The starting design is a 75-residue minibinder that lays three helices against the CRAL-TRIO domain of human Rho GTPase-activating protein 1. All structures and binding effects here are computed, not measured.

Target sequence: PYYDIARHQIVEVAGDDKYGRKIIVFSACRMPPSHQLDHSKLLGYLKHTLDQYVESDYTLLYLHHGLTSDNKPSLSWLRDAYREFDRKYKKNIKALYIVHPTMFIKTLLILFKPLISFKFGQKIFYVNYLSELSEHVKLEQLGIPRQVLKYDDFLK

Starting binder: MTPFEQAVALGLELGRRQAREAAAEGAKELHERILKDSIFSSLRMHTLLKRLGLDDPESRQRIFDIVLAQVRREQ

A model of the two together, with the target as the first chain:
Amino acid sequence: PYYDIARHQIVEVAGDDKYGRKIIVFSACRMPPSHQLDHSKLLGYLKHTLDQYVESDYTLLYLHHGLTSDNKPSLSWLRDAYREFDRKYKKNIKALYIVHPTMFIKTLLILFKPLISFKFGQKIFYVNYLSELSEHVKLEQLGIPRQVLKYDDFLK
Amino acid sequence: MTPFEQAVALGLELGRRQAREAAAEGAKELHERILKDSIFSSLRMHTLLKRLGLDDPESRQRIFDIVLAQVRREQ
Repeated sequence: PYYDIARHQIVEVAGDDKYGRKIIVFSACRMPPSHQLDHSKLLGYLKHTLDQYVESDYTLLYLHHGLTSDNKPSLSWLRDAYREFDRKYKKNIKALYIVHPTMFIKTLLILFKPLISFKFGQKIFYVNYLSELSEHVKLEQLGIPRQVLKYDDFLK
Repeated sequence: MTPFEQAVALGLELGRRQAREAAAEGAKELHERILKDSIFSSLRMHTLLKRLGLDDPESRQRIFDIVLAQVRREQ
């Protein structure tokens, strides 16, 4: 029932970290323009995907590069997504890595901070270069989109 | 270099990067909160502070005060 979302490969399971915890990758650059995407269905797909792993420790990797005004979800969608996350999925999350953060996402997190528990907030990490992840995951297993790799090289 | 000096050096690197990203913004208080978050939510800084034994709140505040003062002088 989610083929029209799943075909974009926005959310992928990328194997395990060195402790056997699942790594789930969200790639913003793979989001189609917002008018082509049913965002309520996207949220349903995210929940469907996470439900398979929520009972064990897991890691989220968010590849922020490629999010634009054309493909970004609304603030109300983000609020609703966070509420669903807070209700069920935050219990077993080990880390949320936000790769290549911008002023937009940093500002958003500050504004959402009153809604974020202290314990979960301590699990959110900014990653400026992909090489910073090497101590935690094997980069080659992650299936990182080529445009994200090129952007990482450009920042160096 | 002492462990404290090493942590301050990384904080300056991260703080200068954030200050360049924020140069066009007007809200000083918001920028300071974003700067602190950028430094201490950094995976590199988190890993370094845990390894050096400097991840307690007092050490973090001392590092931030030094970094903030220096970043402001450079603006």

The binder's first two helices meet a target helix bearing Met103, Lys106 and Ile110. Binder residues Ser41 and Leu43 form backbone hydrogen bonds with Tyr126 on a target strand, and the third helix covers the target's Tyr97, Phe125 and Glu132. This design is the first baseline, and each candidate is built on the baseline of the moment and compared with it.

What happens with D37M and S41N? Binder Asp37 touches target Ile110 and hydrogen-bonds to Tyr126, the target residue that Ser41 also rests on. The pair is predicted to make little difference, so the baseline stays. Met37 lies against the target's Leu109, Ile110 and Tyr126, while Asn41 adds hydrogen bonds to the target backbone at Gly121 and Ile124. These gains may only offset the lost aspartate bond.

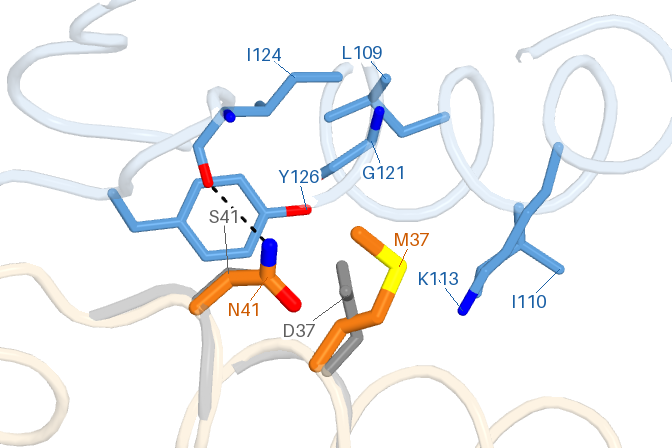
D37M and S41N, with old side chains in gray, new ones in orange, and target Leu109, Ile110, Gly121, Ile124 and Tyr126 in blue. Dashes in these pictures mark polar contacts in a single prediction; the discussion ignores those that don't recur across predictions.

What if D37M comes with R44E, replacing an arginine that rests on target Glu132? This candidate is expected to hurt and is set aside. Met37 makes the same contacts as before, but Glu44 brings a negative charge close to the target's glutamate. Repulsion is a likely cause, although R44E is not tried alone.

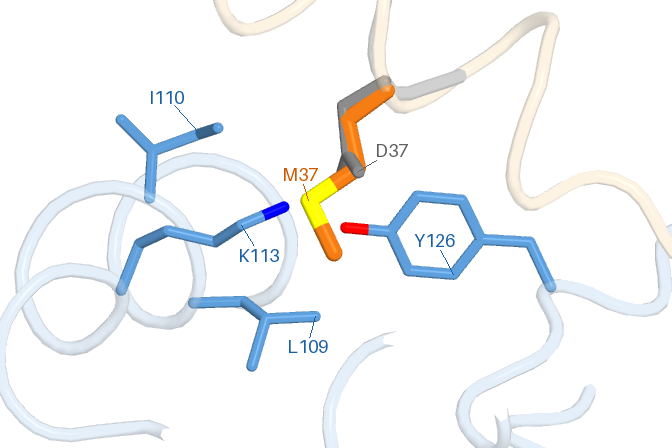
D37M beside target Leu109, Ile110, Lys113 and Tyr126.

How does E25D fare with S41N, given that Glu25 only grazes target Met103 and Ser41 pairs with target Tyr126? Together they are predicted to stabilize the complex, and both enter the baseline. Asp25 has no lasting contact with the target, and Asn41 keeps the serine's contacts. Binder Leu30 reaches target Ile110, while binder Asp37 loses its hold. These shifts do not clearly explain the gain.

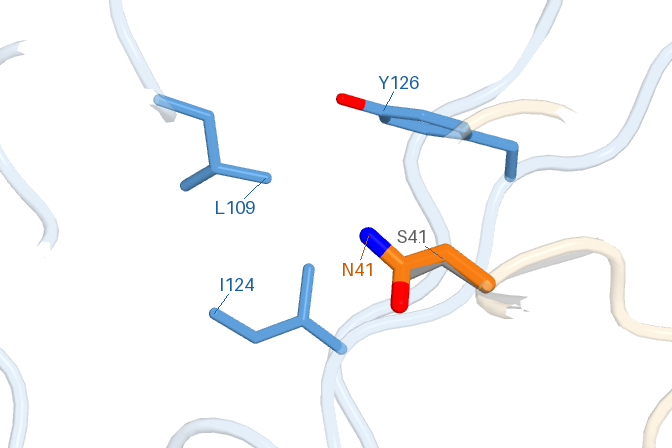
S41N beside target Leu109, Ile124 and Tyr126.

What do R33K, I34S and S42W do together? Arg33 leans on target Ile110, Ile34 sits among the target's Met103, Lys106 and Thr107, and Ser42 brushes target Tyr126. The replacements are predicted to destabilize the complex severely and are dropped. The binder can no longer be placed reliably. A small, polar serine may fail to fill the isoleucine's space, but the other replacements could share the blame.

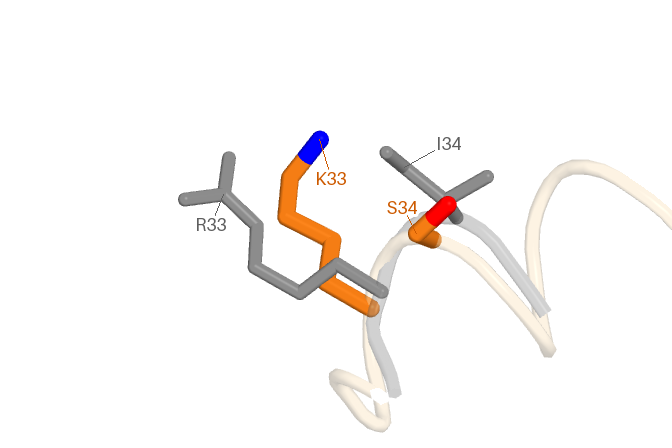
I34S and R33K, with the old binder overlaid on the new pose.

What about N41K alone, where the asparagine lies against target Tyr126 and bonds to its backbone? It is expected to help, and Lys41 is carried forward. The lysine keeps those contacts, touches target Leu109 and hydrogen-bonds to the backbone of target Gly121. Its length probably lets the carbon chain cover nonpolar surface while the amino group reaches a backbone oxygen.

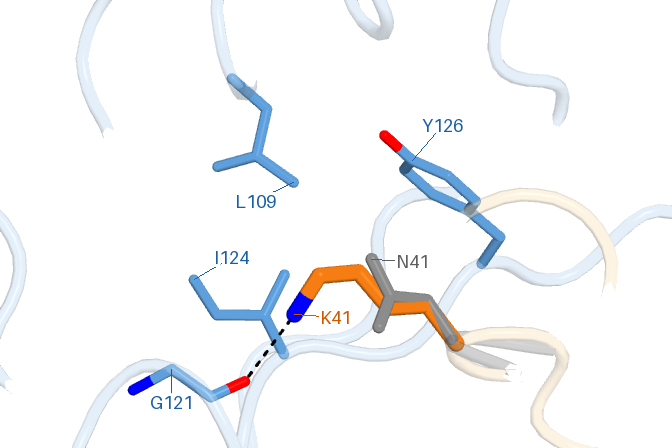
N41K beside target Leu109, Gly121, Ile124 and Tyr126.

How does the design respond to I34Q, K41I and T47E? Ile34 rests on the target helix, Lys41 links the target's Leu109, Gly121 and Tyr126, and Thr47 skims the target's Glu135 and His136. The set is expected to hurt badly, leaving the baseline unchanged. No dependable binding arrangement emerges. Added polarity at position 34, loss of the lysine's side-chain hydrogen bond and a new acid near target Glu135 are all plausible causes.

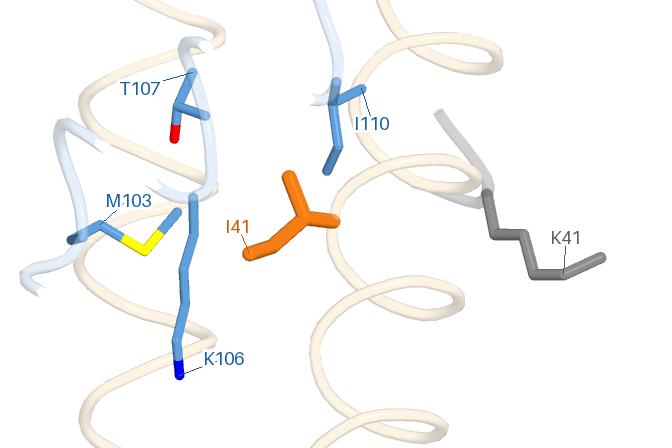
K41I, with the old binder overlaid on the new pose and target Met103, Lys106, Thr107 and Ile110 drawn.

What follows from Q18Y, D37M and L43A? Gln18 hydrogen-bonds to target Lys106, Asp37 now only grazes target Ile110 and Tyr126, and Leu43 covers the target's Tyr97, Phe125, Val127 and His136. This candidate is predicted to stabilize the complex greatly and becomes the baseline. Tyr18 settles on target Met103, and Met37 on target Leu109 and Ile110. Ala43 keeps only the contact with target Tyr97 and the backbone bond to target Tyr126. Better nonpolar coverage of the target helix may explain the gain, though no single replacement can claim it.

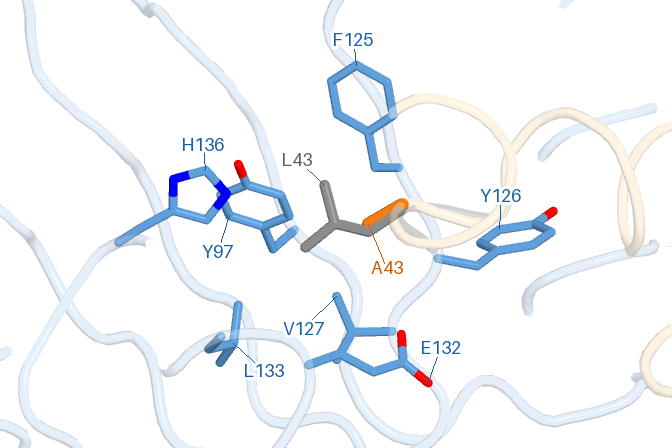
L43A beside target Tyr97, Phe125, Tyr126, Val127 and His136.

Where does the reversal A43L lead, given that the alanine's side chain touches only target Tyr97? Predicted stability is about the same, so Ala43 stays. Leucine regains the target's Phe125 and Val127, while binder Arg17 loses a hydrogen bond to target Asn128. The tie suggests that the preceding gain owes more to Q18Y, D37M or both than to L43A.

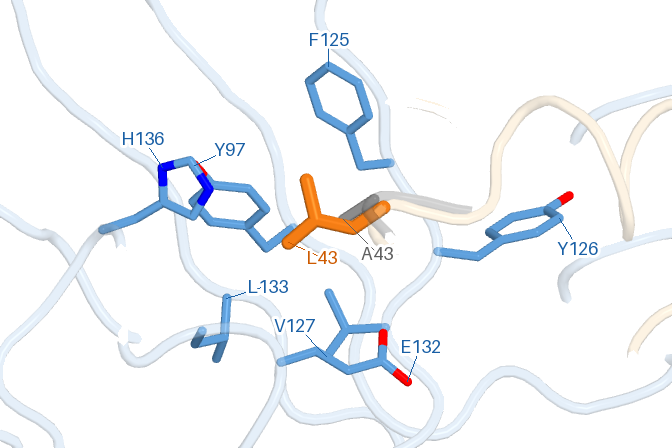
A43L beside target Tyr97, Phe125, Tyr126 and Val127.

What is the effect of Y18I, A22V and A43G? Tyr18 and Ala22 both touch target Met103, and Ala43 meets the target's Tyr97 and Tyr126. The trio is expected to hurt greatly and is discarded. The binder's position becomes too uncertain to assign contacts. Branched side chains may fit poorly around the methionine, and glycine may loosen the helix where it meets the target strand.

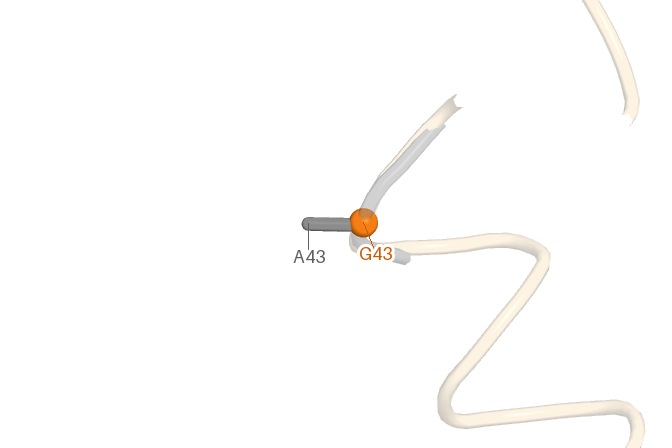
A43G, with the old binder overlaid on the new pose.

What does H46F change, where the histidine lies against target Phe125? It is expected neither to help nor to hurt, and His46 remains. Phe46 touches the same ring, suggesting that either aromatic side chain serves. Elsewhere, binder Arg51 gains a salt bridge to target Glu135, while binder Arg17 loses its bond to target Asn128.

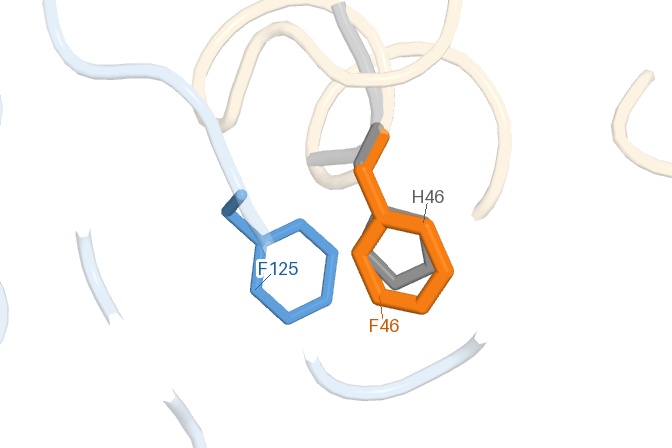
H46F beside target Phe125.

How do I34M and A43L combine? Ile34 currently touches the target's Met103, Lys106 and Ile110, and Ala43 rests on target Tyr97. Predicted stability hardly moves, and neither replacement is kept. Met34 adds target Thr107 and Leu43 adds target Phe125 and Val127. However, binder Arg33 nears the similarly charged target Lys113, and binder Arg17 again loses its bond to target Asn128, so gains and costs may cancel.

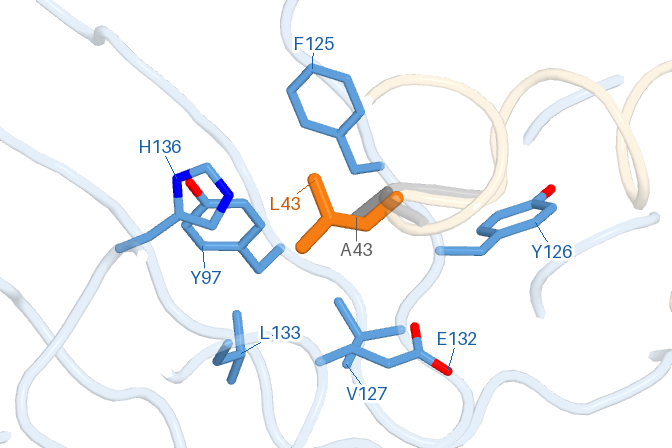
A43L with target Tyr97, Phe125, Val127 and His136.

What comes of D25E, which lengthens an aspartate that now touches target Met103? It is predicted to destabilize the complex sharply, so Asp25 stays. Glu25 still reaches the methionine, but binder Ala22 no longer does. The longer side chain may disturb the local fit, though this small contact change hardly explains so large an effect.

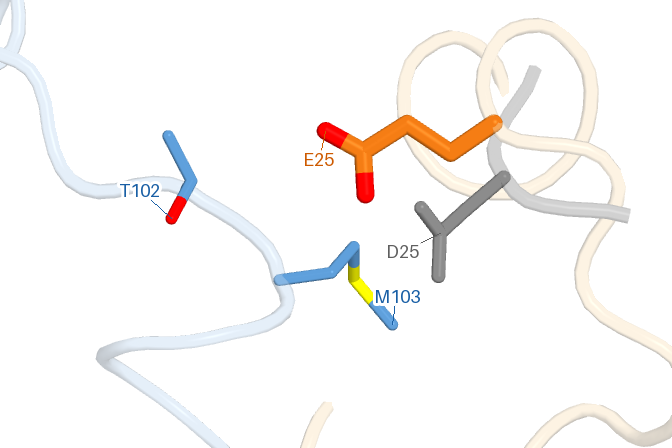
D25E beside target Thr102 and Met103.

What about S38M with R44Y, where Ser38 hydrogen-bonds to target Lys106 and Arg44 lies against target Glu132? The pair is expected to hurt substantially and is not adopted. Both new side chains touch the same partners, but the serine's hydrogen bond disappears, and binder Ala22 and Asp25 leave target Met103. The bulkier Met38 may shift the binder, although Tyr44 could also contribute.

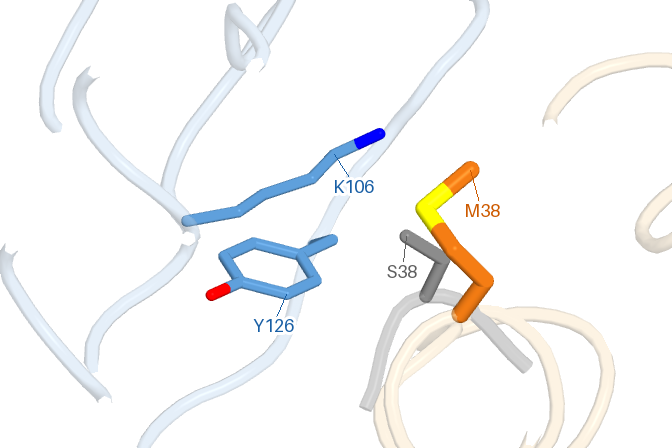
S38M beside target Lys106 and Tyr126.

How do A22V, S42P and T47A turn out? Ala22 touches target Met103, while Ser42 and Thr47 just reach the target's Tyr126 and Glu135, respectively. They are predicted to destabilize the complex strongly, and the baseline holds. With no trustworthy placement of the binder, explanations are tentative: valine may crowd the methionine, or proline may distort the loop between the two binder residues that pair with the target strand.

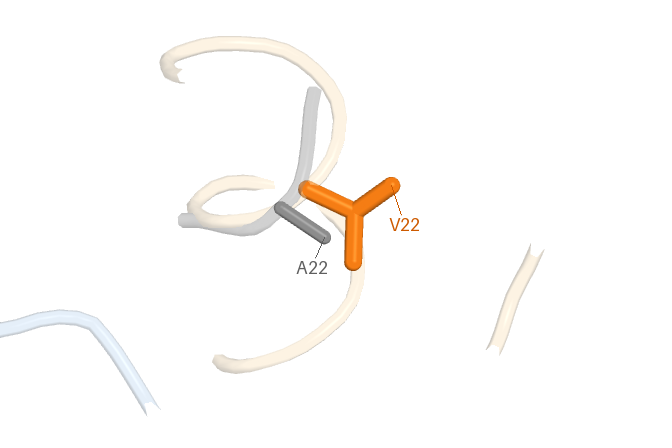
A22V, with the old binder overlaid on the new pose.

The best design overall carries Q18Y, E25D, D37M, S41K and L43A. Together they are predicted to stabilize the complex greatly relative to the start, and the interface is modelled with confidence.

Final binder: MTPFEQAVALGLELGRRYAREAAADGAKELHERILKMSIFKSARMHTLLKRLGLDDPESRQRIFDIVLAQVRREQ

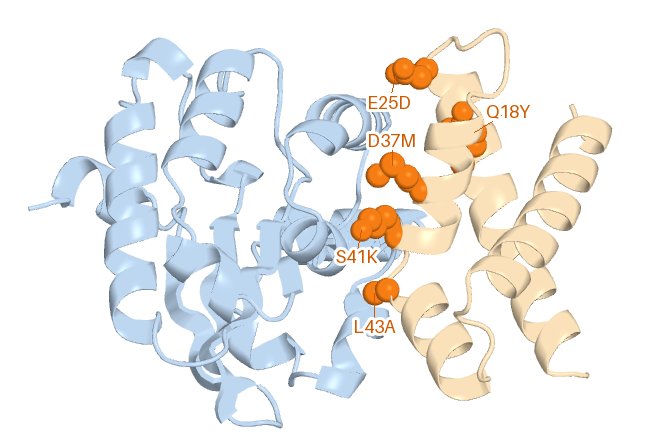
The final complex, with the target in pale blue, the binder in pale orange and side chains that differ from the start as orange spheres.

Along the target helix, the predictions favor a close, largely nonpolar fit. Binder Tyr18, Ala22 and Asp25 surround target Met103, with aspartate strongly preferred to glutamate at position 25. Isoleucine or methionine suits binder position 34, and Met37 covers target Leu109 and Ile110. Target Lys106 keeps polar partners in binder Glu21 and Ser38.

At the target strand, they favor backbone hydrogen bonds from binder positions 41 and 43 to Tyr126, with lysine at 41, alanine or leucine at 43, arginine at 44 and histidine or phenylalanine at 46. They disfavor combinations containing a polar residue at binder position 34, valine at 22, methionine at 38, tryptophan or proline at 42, glycine at 43 or an acid facing target Glu132, although none of these is tested alone.